Side chains at the interface of a minibinder and a RelE/ParE toxin

The starting design is a 66-residue minibinder that lays its first and third helices against a mostly helical patch of its target, a bacterial RelE/ParE family toxin from a type II toxin-antitoxin system.

Target sequence: MNYTIEYYSEEVRLEVDQLPMGMRVRYQHLVERMEIYGSNLGEPHTSPFGDGLFELRIKGSDGIARVFYCTLTGKRIVMLHSFIKKTQKTPSAERKKAETRMKEVKHGW

Starting binder sequence: HNLYSINASGEEIRRQAKKLAEKYRDLLMKEAPKLWEEVAAEYERKKGDPILGYAFLDYIYMKYKQ

The predicted pose of the binder on its target:
């Protein structure tokens, strides 16, 4: 096992654990692959945003869940923020939250 | 320090994955029996890990519905 999955907070972990079960199973599959292959699984599953920020996309019959995460040294992957897009909610607000948390994690965590 | 490493157990996730995979199997057998014939052997090889079995059939079903 080469990479570890960590969570920014208990609240982020609970957000993921409370996804609709089909999405939660798909999330588990993707993170188990990240534990082996690292943070960039490629489109359509992951999208890099620069500075080590990534978005995991979990597409299923229930819609799309998105999980922002970042990479740290020591093969650590930190889940920063998740949400389900069923509306036209602007991605910039969700992205900004993830960017703020990434800065916290990288600077003094 | 805000890291939180405790997750739902892999056993529970796998139990639910098995149930969901069987649902997709039944849907494919009913809606797309020829497609099911093409993929059934691969599903049998993957279902030893229910997460992999589910991920495979979910992918097949999503491609079928596109």
């Amino acid at each position: 096992m080469n990479y570890t999955i960590e969570y920014y907070s208990e609240e982020v972990r609970l957000e993921v654990d409370q996804l609709p079960m089909g999405m939660r199973v798909r999330y588990q599959h993707l993170v188990e692959r990240m534990e082996i292959y690292g943070s960039n699984l490629g489109e359509p599953h992951t999208s890099p945003f620069g500075d080590g920020l990534f978005e995991l996309r979990i597409k299923g019959s229930d819609g799309i869940a998105r999980v922002f995460y970042c990479t740290l040294t020591g093969k650590r992957i930190v889940m920063l923020h998740s949400f389900i897009k069923k509306t036209q909610k602007t991605p910039s607000a969700e992205r900004k939250k993830a960017e703020t948390r990434m800065k916290e994690v990288k600077h003094g965590w | 320090h805000n890291l939180y490493s405790i997750n739902a157990s892999g056993e529970e996730i796998r139990r639910q994955a098995k149930k969901l995979a069987e649902k997709y199997r039944d849907l494919l057998m009913k809606e797309a029996p020829k497609l099911w014939e093409e993929v059934a052997a691969e599903y049998e090889r993957k279902k030893g890990d229910p997460i992999l079995g589910y991920a495979f059939l979910d992918y097949i079903y999503m491609k079928y519905k596109q």

The structures and effects described here are a model's predictions, plausible but never measured.

On binder helix 1, I13 rests against the target's R24, V25 and Q28. The binder's Q16 and L20 meet target M21, its A17 meets target V25, and its R14 forms a salt bridge with target E32. From helix 3, I51, Y54 and A55 cover the target's surface between G22 and H29, while binder D58 pairs with target R26. Each variant is made from, and compared with, the best design so far, called the baseline.

Is N2->W/L52->Y a gain, a loss or neutral for predicted binding? About neutral. Binder N2, in the opening loop, only grazes the target around Y7 and S9, and tryptophan does much the same. On helix 3, tyrosine leans on target H29 more fully than L52 does, but the pair brings no clear benefit and the baseline stays.

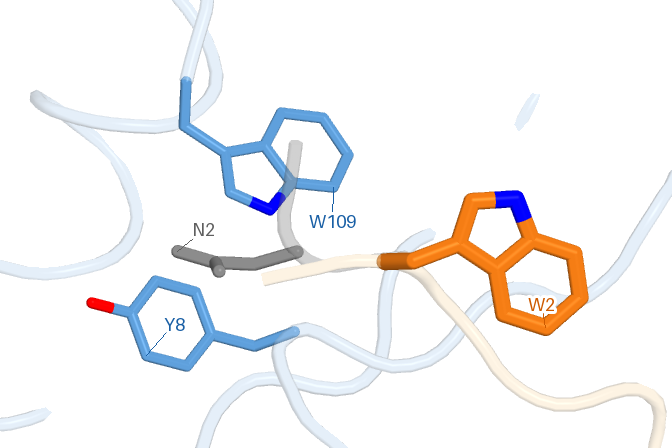
N2->W near target Y8 and W109, with the old side chain in gray, the new one in orange and target residues in blue. Dashes in these pictures mark polar contacts in a single prediction; the discussion ignores those that don't recur across predictions.

Is modelled binding impaired by N2->M/Y4->E? No, it is roughly preserved. Binder position 2 remains peripheral. At position 4, glutamate gives up tyrosine's backbone hydrogen bond with target Y7 and its packing on target S9 and E10. It gains a salt bridge to target R13 but sits near the like charge of E10. These changes may offset one another, and neither mutation is kept.

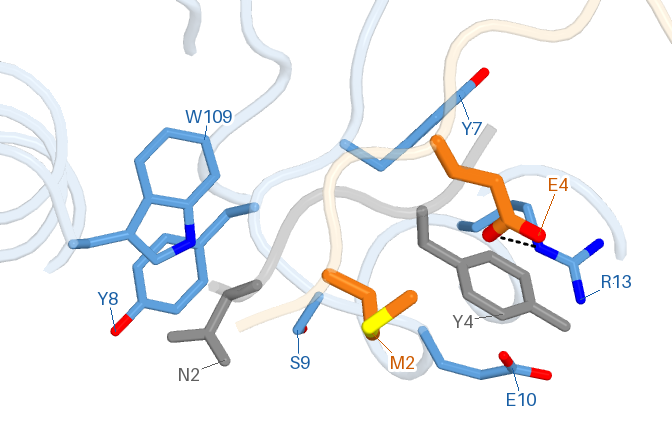
Y4->E and N2->M with target Y7, Y8, S9, E10, R13 and W109.

Should I13->F/M62->E be considered a downgrade from the baseline? Yes, a large predicted downgrade. Binder I13 nestles against target R24, V25 and Q28, whereas M62, on helix 3, just brushes target G60. With both replaced, the model cannot place the binder reliably, and this variant alone cannot separate their effects.

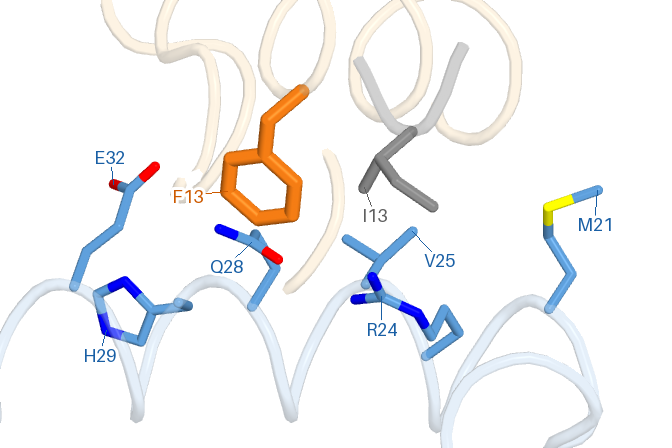
I13->F among target M21, R24, V25, Q28, H29 and E32.

Gain, loss or neutral: where does A8->Y/I51->S fall? It is a large computed loss. A8 on binder helix 1 hardly reaches target R24, while I51 on helix 3 lies against target Q28 and H29. The variant's position is uncertain. Small, polar serine may forfeit useful packing, though the added tyrosine could also be responsible.

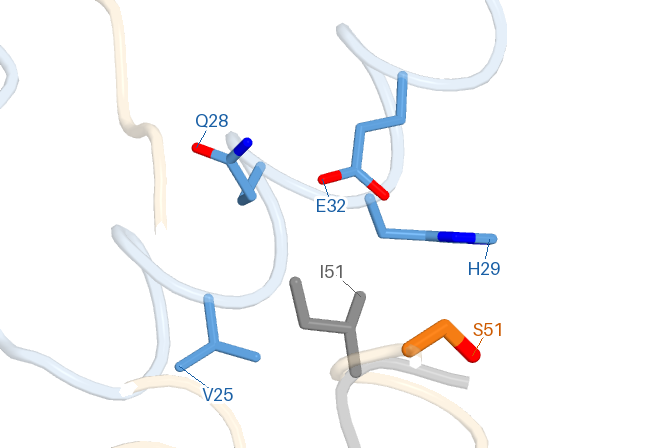
I51->S laid onto the earlier design's pose, beside target V25, Q28, H29 and E32.

Does D58->Y impair predicted binding? Yes, severely. The aspartate on binder helix 3 forms a salt bridge with target R26, and with tyrosine there is no dependable pose. A bulky, neutral ring is probably a poor substitute for a compact negative charge beside this arginine.

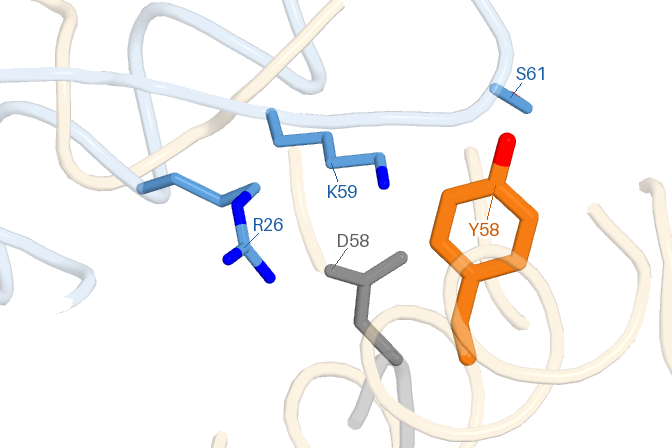
D58->Y overlaid on the earlier pose, with target R26, K59 and S61.

Is I13->F on its own a downgrade? Yes, a steep one in the model. Even with binder M62 intact, no convincing complex emerges, so phenylalanine alone is enough to do the damage. Its rigid ring may not fit where isoleucine meets target R24, V25 and Q28.

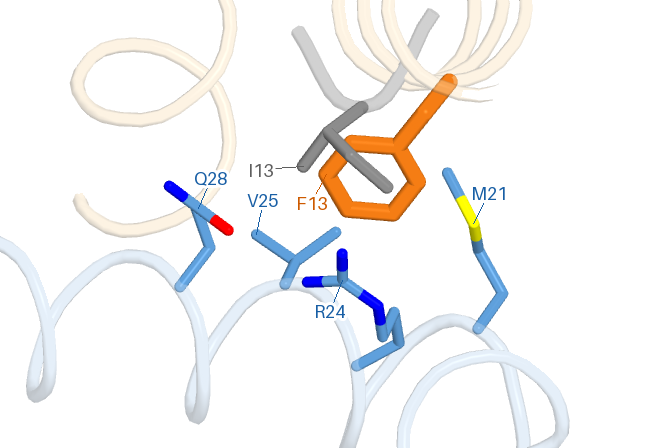
I13->F against target M21, R24, V25 and Q28.

Does I13->Y count as a gain, a loss or neither? A heavy predicted loss. Tyrosine offers a hydroxyl that could in principle hydrogen bond with target R24 or Q28, yet isoleucine's packing gives way to an uncertain placement. A polar tip apparently does not make up for the ring's shape.

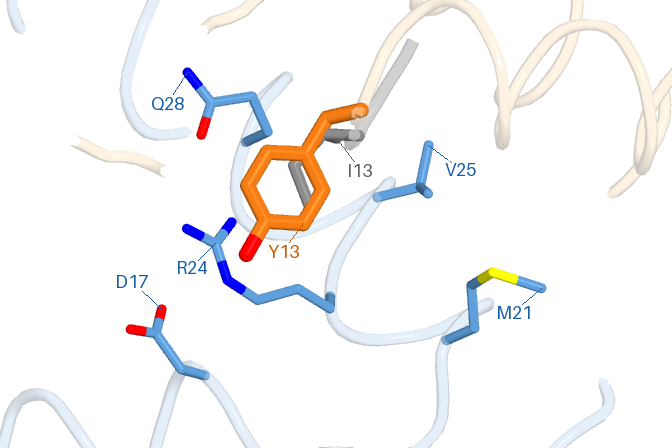
I13->Y with target D17, M21, R24, V25 and Q28.

Is binding expected to suffer with L52->E? Yes, badly. L52 on binder helix 3 only skims target H29, so lost contact does little to explain why the variant has no reliable pose. Since tyrosine is tolerated here alongside N2->W, the trouble may be the negative charge or a loss of hydrophobic support within the binder.

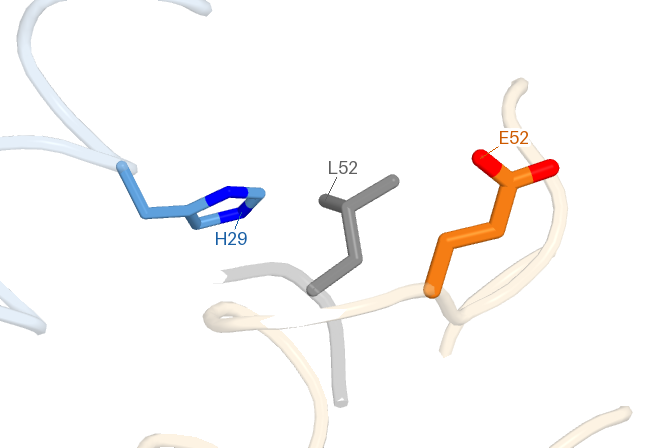
L52->E next to target H29.

Should we regard L3->K as a step down? Yes, a long step down in the predictions. L3, at the start of binder helix 1, rests on target E6 and W109. Lysine might seem a partner for that glutamate, but the model no longer settles on a complex. Leucine's hydrophobic contact with the tryptophan may matter more in this pose.

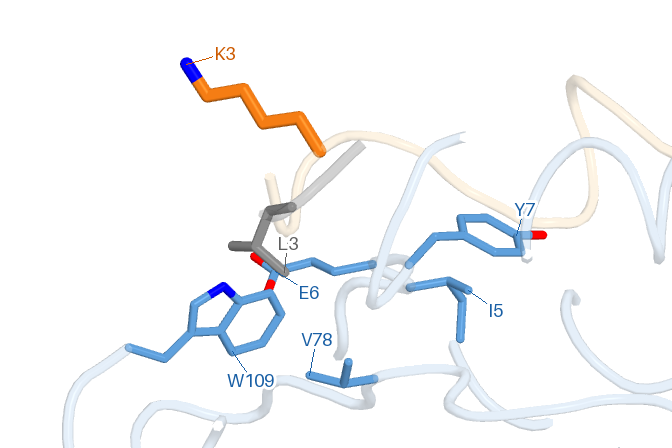
L3->K laid onto the earlier pose, near target I5, E6, Y7, V78 and W109.

How should I13->W be labelled: gain, loss or neutral? A predicted loss, though milder than with the other rings. Again the fit against target R24, V25 and Q28 is replaced by no trustworthy arrangement. The contacts do not explain why the largest ring costs less.

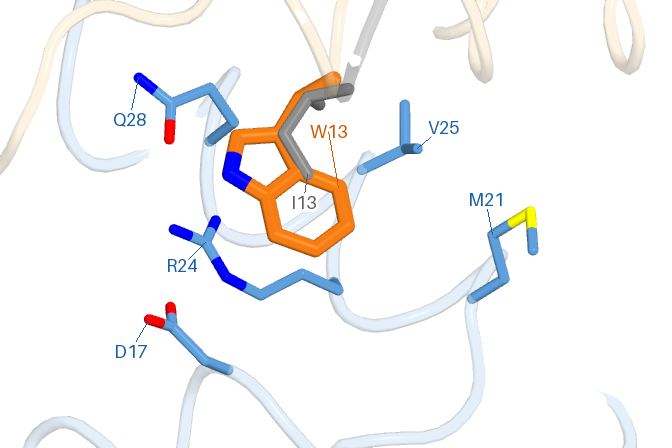
I13->W with target D17, M21, R24, V25 and Q28.

Is computed binding impaired by I13->A? Yes, greatly, and the binder's placement becomes doubtful. Alanine is probably too short to cover target V25 and the neighbouring R24 and Q28. With both smaller and larger replacements faring worse, this site seems to favor isoleucine's intermediate size and branched shape.

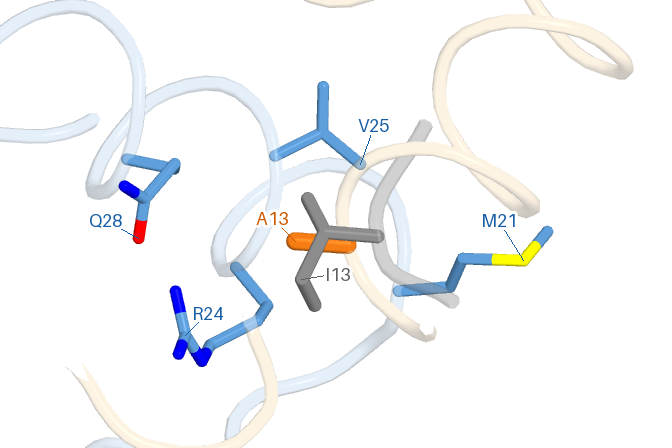
I13->A facing target M21, R24, V25 and Q28.

Would L20->Y be a downgrade? Yes, a major one by prediction. L20 on binder helix 1 makes a hydrophobic contact with target M21, and the tyrosine variant finds no secure seat. A longer, stiffer side chain with a polar end may fit poorly there. The starting design remains the baseline.

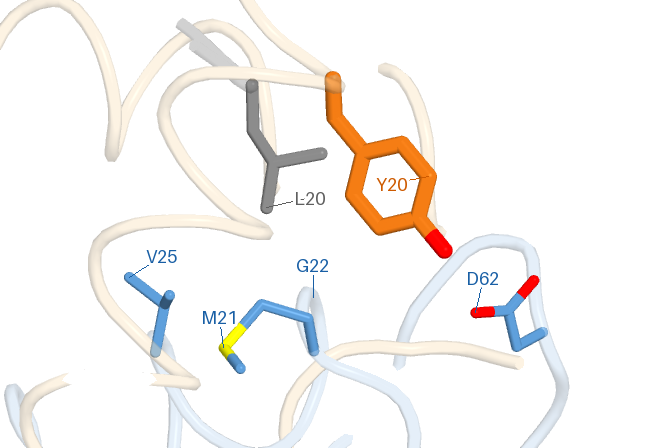
L20->Y overlaid on the earlier pose, with target M21, G22, V25 and D62.

Is G10->R a gain, a loss or neutral? A large gain in predicted binding. Glycine on binder helix 1 has no lasting contact with the target, whereas arginine forms salt bridges with target E32 and E35. The pose shifts too, and the binder's loop residue D49 no longer sits close to the like charge of target E32. Added attraction and reduced repulsion plausibly both help. This variant becomes the baseline.

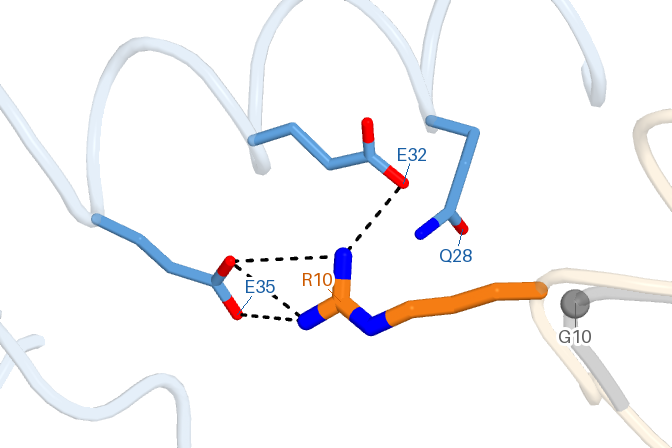
G10->R with target Q28, E32 and E35.

Does I6->E/L20->M impair modelled binding? Yes, it does. On binder helix 1, position 6 trades a glancing contact with target M21 for equally faint ones with target Y7 and R13, while methionine at 20 keeps leucine's contact with target M21. The pose moves, bringing binder D49 back near target E32. That repulsion may contribute, but neither mutation can be singled out, and both are dropped.

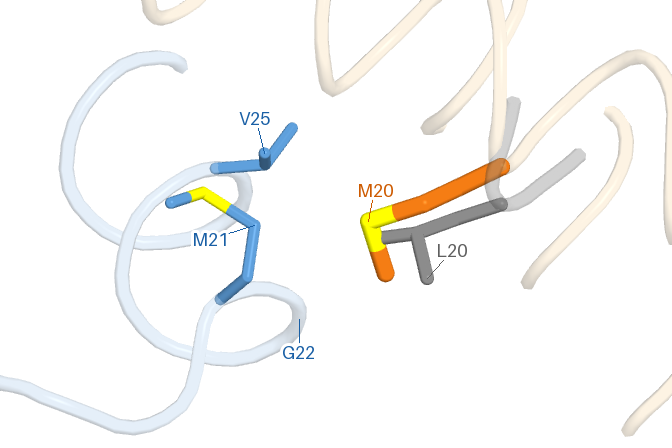
L20->M beside target M21, G22 and V25.

Should Y24->R/A55->W be considered a downgrade? No, it is a predicted upgrade. On binder helix 1, Y24 has no consistent partner, but arginine there hydrogen bonds to S61 in a target loop. On helix 3, A55 only grazes target R26 in the baseline, while tryptophan spreads across target R26, H29, L30 and H45, a surface that appears to suit a broad ring. Binder I51 also gains packing on target V25, and binder L52 on target H29. The credit cannot be divided, and both mutations join G10->R in the baseline.

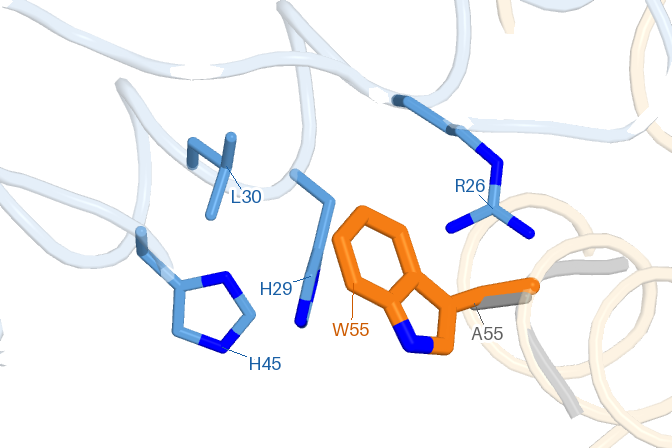
A55->W with target R26, H29, L30 and H45.

Which label fits A17->K/M62->I: gain, loss or neutral? A large computed loss. In the baseline, binder A17 sits against target V25, and binder M62 now lies along target G60 and S61. The variant cannot be placed with confidence. Lysine may force bulk and charge into a tight hydrophobic contact, or branched isoleucine may follow the loop less well than flexible methionine. Neither is carried forward.

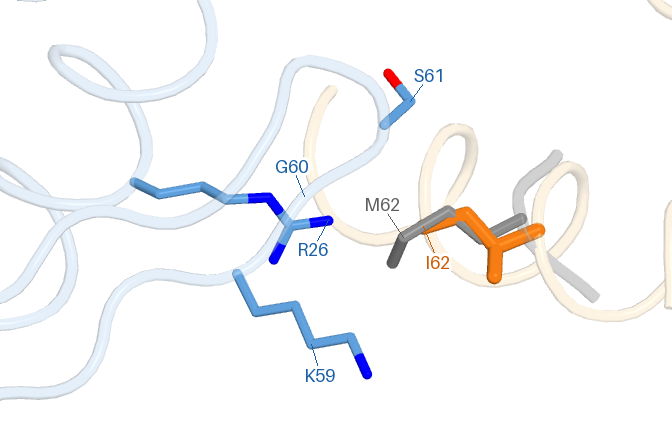
M62->I laid onto the earlier pose, near target R26, K59, G60 and S61.

Is predicted binding impaired by Y59->D? Not at all; it is greatly enhanced. Y59 on binder helix 3 makes only fleeting contact with target R26, while aspartate forms a salt bridge with it, alongside binder D58. Neighbouring carboxylates likely suit arginine, whose charged end can donate hydrogen bonds in several directions. The mutation is kept.

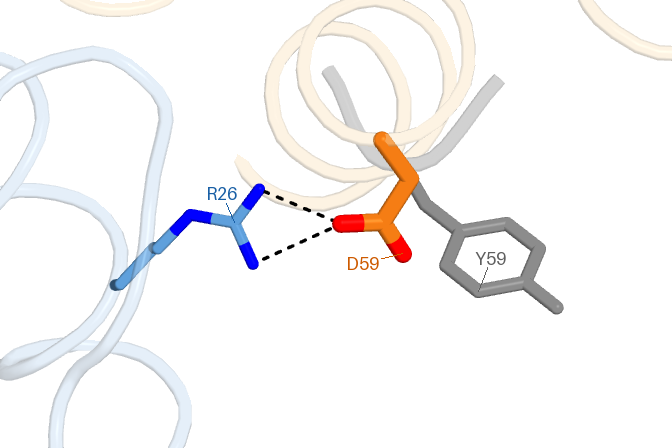
Y59->D beside target R26.

The best design overall carries G10->R/Y24->R/A55->W/Y59->D. It is predicted to bind far better than the start, and its interface is modelled with confidence.

Final binder sequence: HNLYSINASREEIRRQAKKLAEKRRDLLMKEAPKLWEEVAAEYERKKGDPILGYWFLDDIYMKYKQ

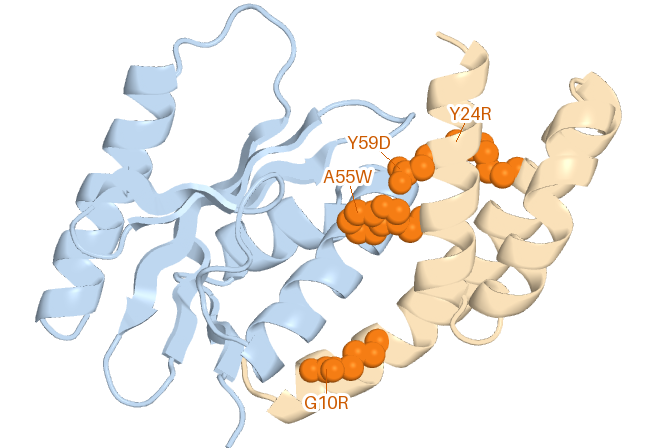
The whole final complex, with the target in pale blue, the binder in pale orange and side chains that differ from the start as orange spheres.

So what does this target want from a binder? The predictions favor a closely fitted hydrophobic centre flanked by complementary charges. The largest gains come from giving a charged target residue another partner: binder R10 joins R14 at target E32 and also reaches target E35, while binder D59 joins D58 at target R26.

Between those charges, the favored design has a medium, branched side chain at binder I13, a small one at A17 and aliphatic ones at L20 and I51. Together with binder Q16, L52 and Y54, they cover the target helix from M21 to H29. Binder W55 supplies a broad ring that extends to target L30 and H45, and binder R24 a hydrogen bond to target S61, although these mutations are only assessed together. The binder's D58, Y61 and M62 also meet the target loop at S61.

The predictions argue against aromatic rings or alanine at binder position 13, tyrosine at 20 or 58, and glutamate at 52. Lysine at 3 is costly in the starting design, though L3 is not among the final design's main contacts. The pairs A8->Y/I51->S, I6->E/L20->M and A17->K/M62->I are disfavored too, with individual blame unresolved. As for acidic side chains, the predictions favor placing them beside target R26 and, more tentatively, keeping them away from target E32.